A binder for this site on a predicted bacterial 4-carboxymuconolactone decarboxylase has to satisfy several kinds of chemistry at once. Lysines, glutamates and an arginine lie among nonpolar side chains and exposed backbone, spread over helices and loops. The binder here is an antibody Fv, and each candidate makes one replacement in the working design, the best version so far. All structures and binding effects described here are computed predictions rather than measurements.

Target: MLFTAFFKEAEVDPKEIAKKTGKTAKLYFSTVKEEEKPYNLWRHFDKELAKDMSLYITGQMYAREKIPHQTRQLVTVAALTVLSKPDELKLHTHAALNVGCTKEEIAEVIFQTSIYGGVPAANTALTVLKEVLEERGEE

Starting design: VH: EVQLVESGAEVKKPGSSVKVSCKASGGTFSKDVISWVRQAPGQGLEWMGRIYVSTGSTRYAQKFQGRVTITADESTSTAYMELSSLRSEDTAVYYCARSDEVRIENGFDYWGQGTTVTVSS VL: QSALTQPASVSGSLGQSVTISCTGTSSDIGQFPFVSWYQQHPGKAPNLMIYDDKRASGVSNRFSGSKSGNTASLTISGLQAEDEADYYCSSFLGNQGFVFGGGTKLTVL

The predicted pose of the binder on its target:
């Protein structure tokens, strides 16, 4: 309700937001299995809310152009590493690779987060990176 | 609106290096991803590598790893490709090509005119 | 790394339609379904024609792109003499960069 009304007032053309959402989701998550996408989990409980969340997160946050997708996803990897959220980190490790980040850049970001979030969180994130690389055949 | 102008033709000996320049105008160079694509005589297009101008992040095709270096100079809006240890099979036209860093997956919407590099003994 | 497979040549008569295929694998077009198409006239640089499912700026609506499984297709309807050129597909592979197909020479009869 408030979330949706806020978007209407802030955006000039809803069709353009829908196009950005679809394009950005395809770019970020094309290598992620459908059963692993939070969108499908939310959609199981409420289709319209899942759609609204995707339009906001992907279409209006991730699709912003003030910084490149590469930078945006490395920041996301850093945040999810410190929060120690391995399921979400797996999605965004795929996204970082899909927008053109290298495994070396992703690993470097994870290394640096250990001084803020601790070594156990970094260990978890490196394990996720290793798993994603194995799934992609890019070890 | 974006224009890419490459440096002039080069004739090189085997074992030497070549550095080709690509000057951008008409856009915002700091938001460009510059790729280098070559085409040997009578052959197809071959992607060599790219640089994100904003961050300096590079990636090279495996075939050229260790021989190619791609750089960018924001102050002159110019990207460079240097290929070392030249062989006769490196004789080709070398194109620079631009992608938008936000939509790199859309491919190369602007191309340089091409630089002919001839490697002969 | 992996090359995309295109037929070496295709031909069509003025006013007809032709389709040029670009076949990859599950690890390129199947996983990274972002294909772009380029037209190259002799002695000229390539020009972007199609990116994903959209035409580049200034490109005739006679050109369209599609994808199914591991194959992308460029369709040119209402063939004209100036359509005679080489056509390349390219796939974006994320952190691995780009790959091109071998090219297809289109002859307009």
């Amino acid at each position: 309700m408030l979330f949706t009304a806020f978007f209407k007032e802030a955006e000039v053309d809803p069709k353009e937001i829908a196009k950005k959402t679809g394009k950005t989701a395809k770019l970020y998550f094309s290598t992620v299995k459908e059963e692993e996408k939070p969108y499908n989990l939310w959609r199981h409980f409420d289709k319209e809310l899942a759609k609204d969340m995707s339009l906001y997160i992907t279409g209006q946050m991730y699709a912003r152009e003030k910084i490149p997708h590469q930078t945006r996803q490395l920041v996301t990897v850093a945040a999810l590493t410190v929060l120690s959220k391995p399921d979400e980190l797996k999605l965004h490790t795929h996204a970082a690779l899909n927008v053109g980040c290298t495994k070396e850049e992703i690993a470097e970001v994870i290394f640096q987060t250990s001084i803020y979030g601790g070594v156990p969180a970094a260990n978890t994130a490196l394990t996720v990176l290793k798993e994603v690389l194995e799934e992609r055949g890019e070890e | 609106e974006v224009q890419l102008v490459e440096s002039g033709a080069e004739v090189k000996k085997p074992g030497s290096s070549v550095k080709v320049s690509c000057k951008a105008s008409g856009g915002t160079f700091s938001k460009d991803v510059i790729s280098w694509v070559r085409q040997a005589p009578g052959q197809g297009l071959e992607w060599m590598g790219r640089i994100y101008v904003s961050t300096g992040s590079t990636r090279y095709a495996q075939k050229f790893q260790g021989r190619v270096t791609i750089t960018a100079d924001e102050s002159t809006s110019t990207a460079y490709m240097e290929l070392s240890s030249l062989r006769s099979e490196d004789t080709a036209v070398y194109y620079c090509a631009r992608s938008d860093e936000v939509r790199i997956e859309n491919g190369f919407d602007y191309w340089g005119q091409g630089t002919t590099v001839t490697v002969s003994s | 790394q992996s090359a995309l497979t295109q037929p070496a040549s295709v031909s069509g008569s003025l006013g007809q339609s032709v389709t040029i295929s670009c076949t990859g694998t599950s690890s390129d077009i199947g996983q990274f379904p972002f294909v772009s198409w380029y037209q190259q006239h002799p002695g000229k640089a390539p020009n972007l024609m199609i990116y994903d499912d959209k035409r580049a700026s200034g490109v005739s609506n006679r050109f369209s792109g599609s994808k199914s499984g591991n194959t992308a297709s460029l369709t040119i309807s209402g063939l004209q003499a100036e359509d005679e050129a080489d056509y390349y597909c390219s796939s974006f592979l994320g952190n691995q960069g780009f790959v091109f197909g071998g090219g297809t020479k289109l002859t307009v009869l």

Numbering runs sequentially along each chain. Antibody residues are marked heavy or light, and all others belong to the target.

## Light N95D

What happens when an amide in CDR-L3 becomes an acid, with light N95D?

Result: A predicted gain, and the replacement enters the working design. The asparagine hydrogen-bonds to target R136 and E138. Aspartate keeps the packing and backbone hydrogen bond with L97 and forms a salt bridge with R136. That charge pair seems to outweigh the lost packing on G100 and the nearby negative charge of E138.

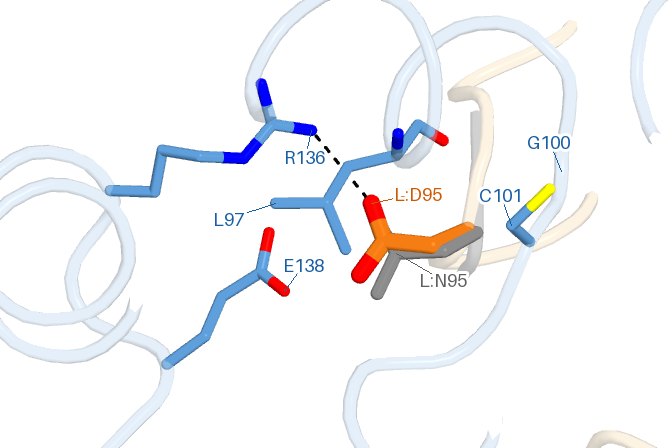
Light N95D, with the old side chain in gray, the new one in orange, and target L97, G100, R136 and E138 in blue. Dashes in these pictures mark polar contacts in a single prediction; the text follows the consensus of the predictions, so the two can differ.

## Heavy V102L

Does one extra carbon in CDR-H3, from heavy V102L, make a difference?

Result: The modelled interface improves greatly, and the leucine is carried forward. In the working design, valine rests against target P68, whereas leucine reaches both P68 and E65. Elsewhere, salt bridges form from heavy E105 to target K23 and from light D52 to target K26, while heavy R103 loses a hydrogen bond to H69. The benefit may come from both the longer reach and these wider adjustments.

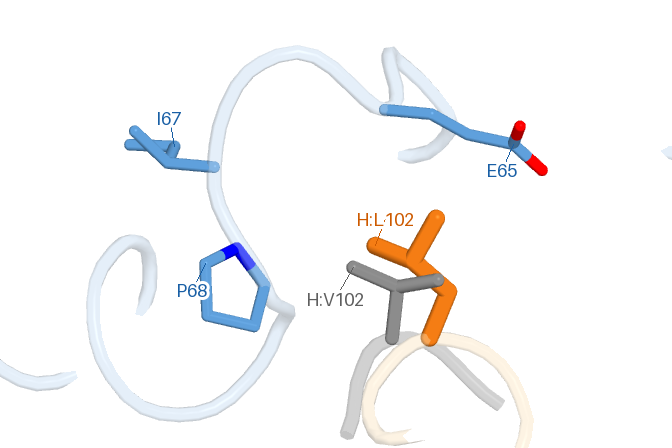
Heavy V102L beside target E65, I67 and P68.

## Light D95W

How does a large aromatic ring compare with the aspartate, in light D95W?

Result: This candidate is expected to be a much weaker binder, so aspartate stays. Tryptophan retains the contacts with target L97, adds packing on G100, T102 and E138, and hydrogen-bonds to E138. It gives up the R136 salt bridge, however, and the broader contact apparently cannot make up for that.

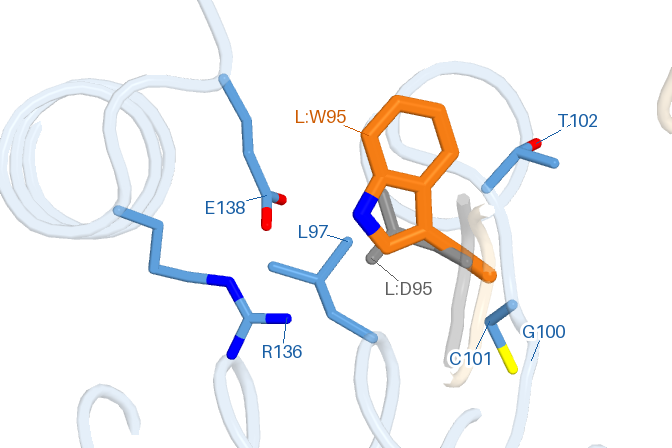
Light D95W with target L97, G100, T102, R136 and E138.

## Heavy I104P

What does heavy I104P do by placing a proline in CDR-H3?

Result: A large predicted loss, and isoleucine remains. It only grazes target V99, and proline likewise just brushes V99 and Q70. The larger changes are next door: heavy E105 loses its packing and salt bridge with target K23, heavy N106 loses its hydrogen bond to that lysine, and heavy R103 brings a positive charge near it. Proline restricts the backbone, so it probably reshapes the loop that presents these neighbours.

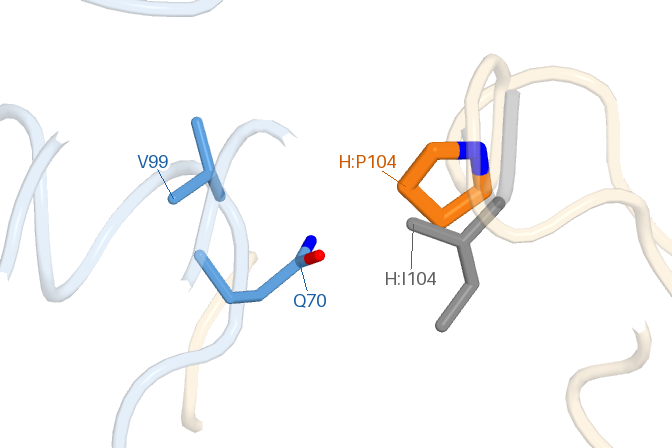
Heavy I104P near target Q70 and V99.

## Light F92Y

What is the effect of adding a hydroxyl to a CDR-L3 ring, through light F92Y?

Result: The replacement is predicted to destabilize the complex severely and is set aside. Phenylalanine makes only glancing contact with target L27, N98, V99 and G100. The tyrosine candidate cannot be placed reliably on the target, so there are no new contacts to interpret. The hydroxyl may lack room or a hydrogen-bond partner.

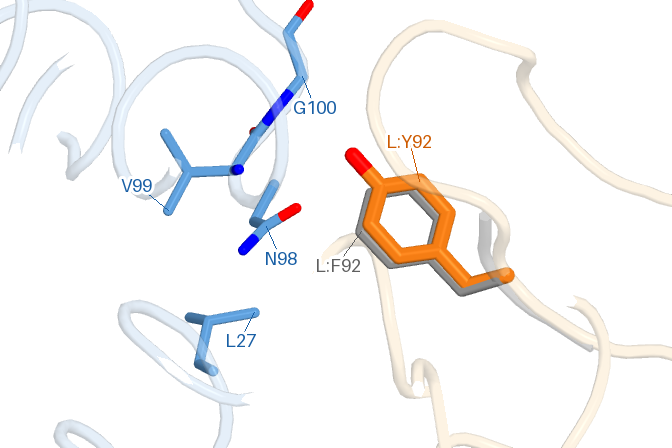
Light F92Y, overlaid on the working design's pose, with target L27, N98, V99 and G100.

## Light K54E

Does reversing a charge in CDR-L2, with light K54E, matter?

Result: Predicted binding is about the same, and the working design keeps its lysine. That lysine has no consistent target contact, while glutamate forms a salt bridge with K19. Meanwhile, the bridge between heavy E105 and target K23 disappears, so one charge pair may simply offset the other.

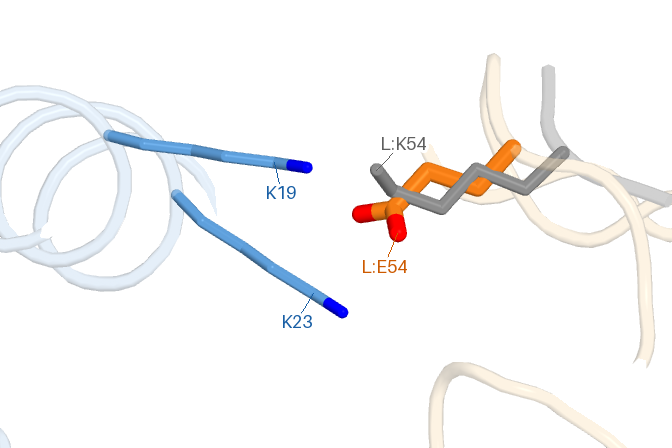
Light K54E with target K19 and K23.

## Heavy L102N

What if heavy L102N swaps leucine for a polar side chain of similar shape?

Result: The modelled interface holds roughly level, and leucine is retained. Asparagine lies against target E65 and P68 as leucine does, and adds a hydrogen bond to the H69 backbone. Both residues branch one carbon farther out than valine, which suggests that reach and shape count for more here than hydrophobicity.

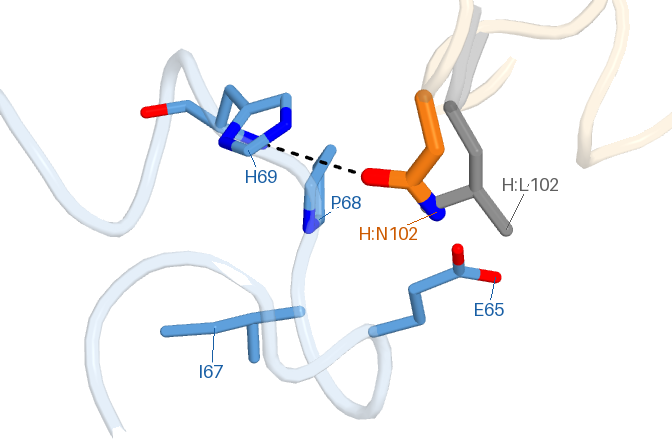
Heavy L102N alongside target E65, I67, P68 and H69.

## Light G94N

How does CDR-L3 respond when light G94N gives a glycine position a side chain?

Result: The modelled interface deteriorates sharply, so glycine stays. It sits just within reach of target L97, N98 and G100, and the asparagine candidate has no dependable bound arrangement to compare. Glycine fits tight spaces and allows unusual backbone angles, and either property could be needed here.

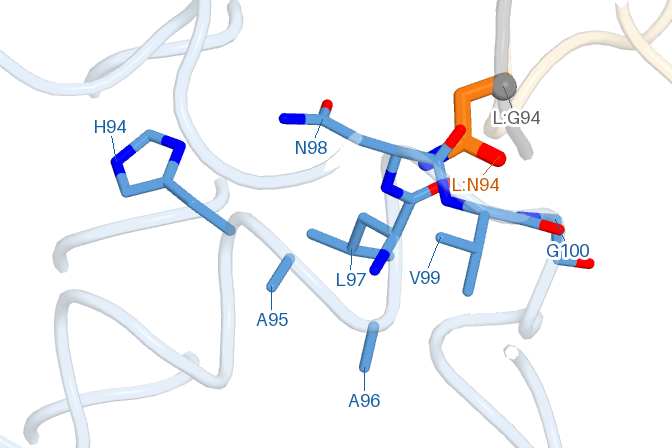
Light G94N, superimposed on the working design's pose, beside the target stretch from H94 to G100.

## Light Q96R

What comes of a positive charge two positions along, in light Q96R?

Result: The candidate is expected to be a stronger binder and becomes the working design. Glutamine packs against target E138 and hydrogen-bonds to it. Arginine keeps only the packing, and light Q31 loses its contact with target T31. These contacts do not explain the gain. General attraction to the acidic E138 is plausible, though this structure shows no salt bridge between them.

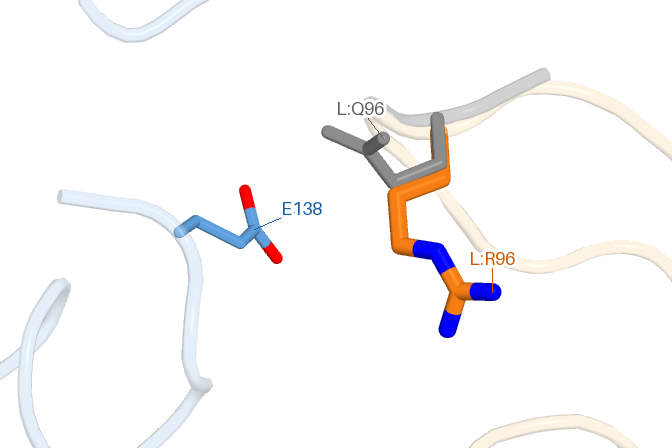
Light Q96R next to target E138.

## Light D95M

With that arginine next door, how does the flexible, nonpolar side chain of light D95M fare?

Result: A predicted loss, leaving aspartate in place. Methionine preserves the contacts with target L97 and also touches C101, T102, K103 and E138, while light R96 gains a salt bridge with E138. As with tryptophan, though, the R136 bridge is gone, which again points to the value of that pairing.

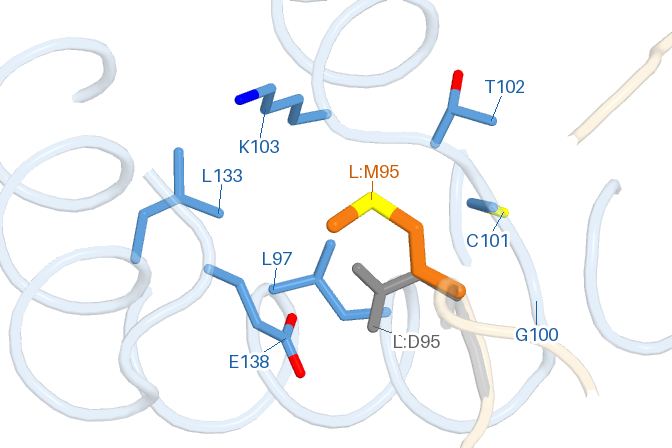
Light D95M among target L97, C101, T102, K103 and E138.

## Light L93Q

What follows when light L93Q makes a CDR-L3 leucine polar?

Result: This replacement is predicted to destabilize the complex and is not kept. Leucine only skims target R136, and glutamine finds no lasting partner. Light R96 gains a salt bridge with E138 and a hydrogen bond to the R136 backbone, so the contacts leave the loss largely unexplained.

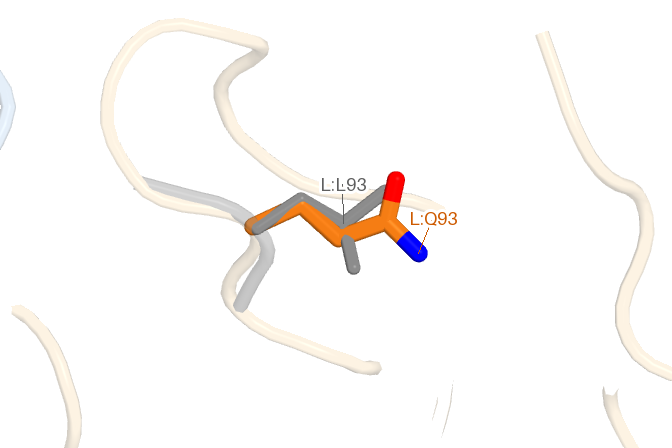
Light L93Q, with no target residue close enough to be drawn.

## Light P33L

How does leucine compare with a CDR-L1 proline, in light P33L?

Result: Much weaker binding is expected, and proline stays. Its compact ring nestles against target K26 and S30, whereas leucine hardly meets K26 and loses S30. A larger side chain thus makes less contact, perhaps because the fit depends on proline's fixed geometry.

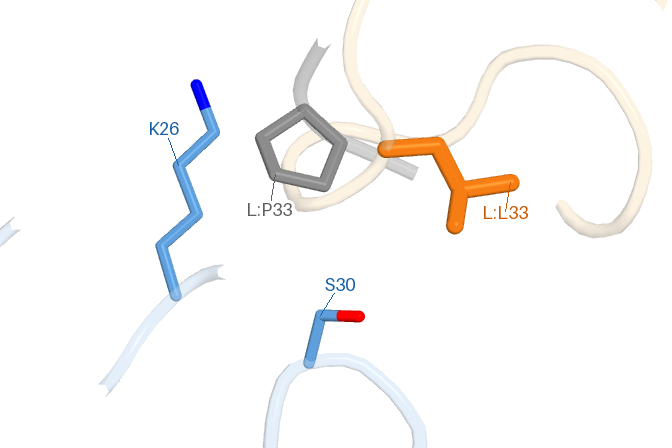
Light P33L with target K26 and S30.

## Light P33Y

And what of an aromatic residue at the same position, light P33Y?

Result: The predicted loss is again large, and the working design is unchanged. Tyrosine contacts both target K26 and S30, as proline does, but light D52 loses its salt bridge with K26 while light R96 gains one with E138. Together, the two replacements suggest that proline's small size or backbone constraint matters beyond simply touching these residues.

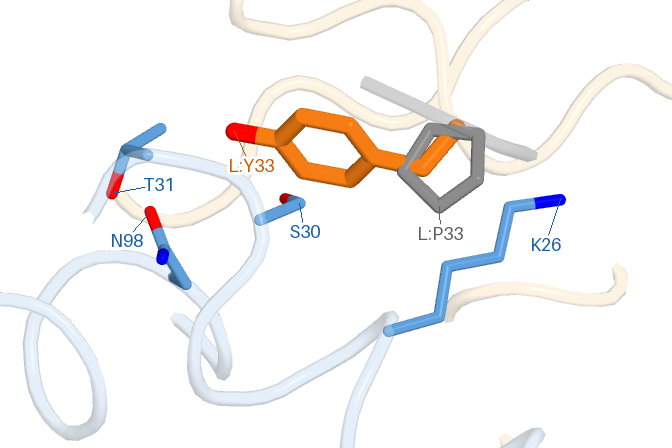
Light P33Y near target K26, S30, T31 and N98.

## Light F34I

What changes when light F34I trades a CDR-L1 ring for a branched hydrocarbon?

Result: The modelled interface deteriorates greatly, so phenylalanine is kept. Its ring lies across target K23, K26 and L27, and isoleucine makes no sustained contact. Heavy E105 also lets go of K23, and heavy Y52 loses its hydrogen bond to the V99 backbone. Heavy L102 and heavy R103 pick up contacts around target A63, E65 and I67, hinting that the antibody shifts without the ring's support.

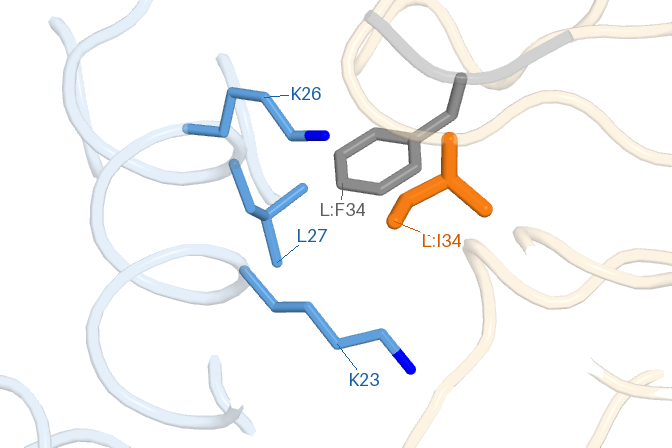
Light F34I beside target K23, K26 and L27.

## What the predictions favor

The best design in the series combines heavy V102L with light N95D/Q96R. It is expected to be a much stronger binder than the start, and its interface is modelled with confidence.

Final design: VH: EVQLVESGAEVKKPGSSVKVSCKASGGTFSKDVISWVRQAPGQGLEWMGRIYVSTGSTRYAQKFQGRVTITADESTSTAYMELSSLRSEDTAVYYCARSDELRIENGFDYWGQGTTVTVSS VL: QSALTQPASVSGSLGQSVTISCTGTSSDIGQFPFVSWYQQHPGKAPNLMIYDDKRASGVSNRFSGSKSGNTASLTISGLQAEDEADYYCSSFLGDRGFVFGGGTKLTVL

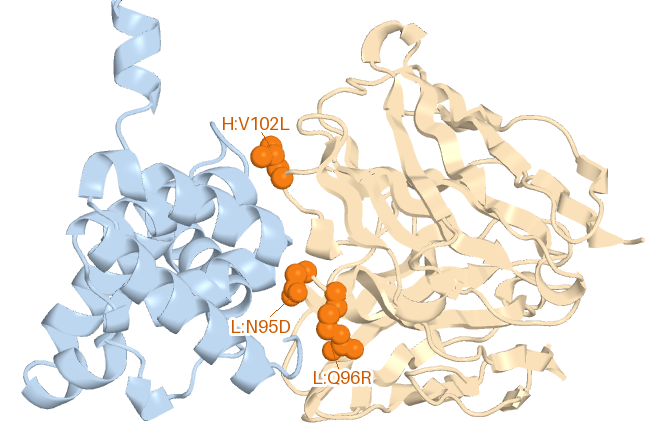
The whole final complex, with the target in pale blue, the binder in pale orange, and heavy V102L and light N95D/Q96R as orange spheres.

Along the target helix bearing K23, K26 and L27, the predictions favor close packing flanked by acids. An aromatic ring at light 34 and proline at light 33 supply the packing, while heavy E105 and light D52 pair with the lysines and heavy N106 adds a hydrogen bond.

Near target R136 and E138, they favor complementary charges: aspartate at light 95 and arginine at light 96. Against E65 and P68, heavy 102 does best with the reach of leucine or asparagine, with heavy R103 bridging to E65. Heavy R50, Y52 and S57 provide further hydrogen bonds, though no candidate tests them.

The predictions argue against trading the light 95 salt bridge for bulk, or putting proline at heavy 104. They also favor keeping phenylalanine, leucine and glycine at light 92, 93 and 94, where even faint contact with the target does not make a residue free to change.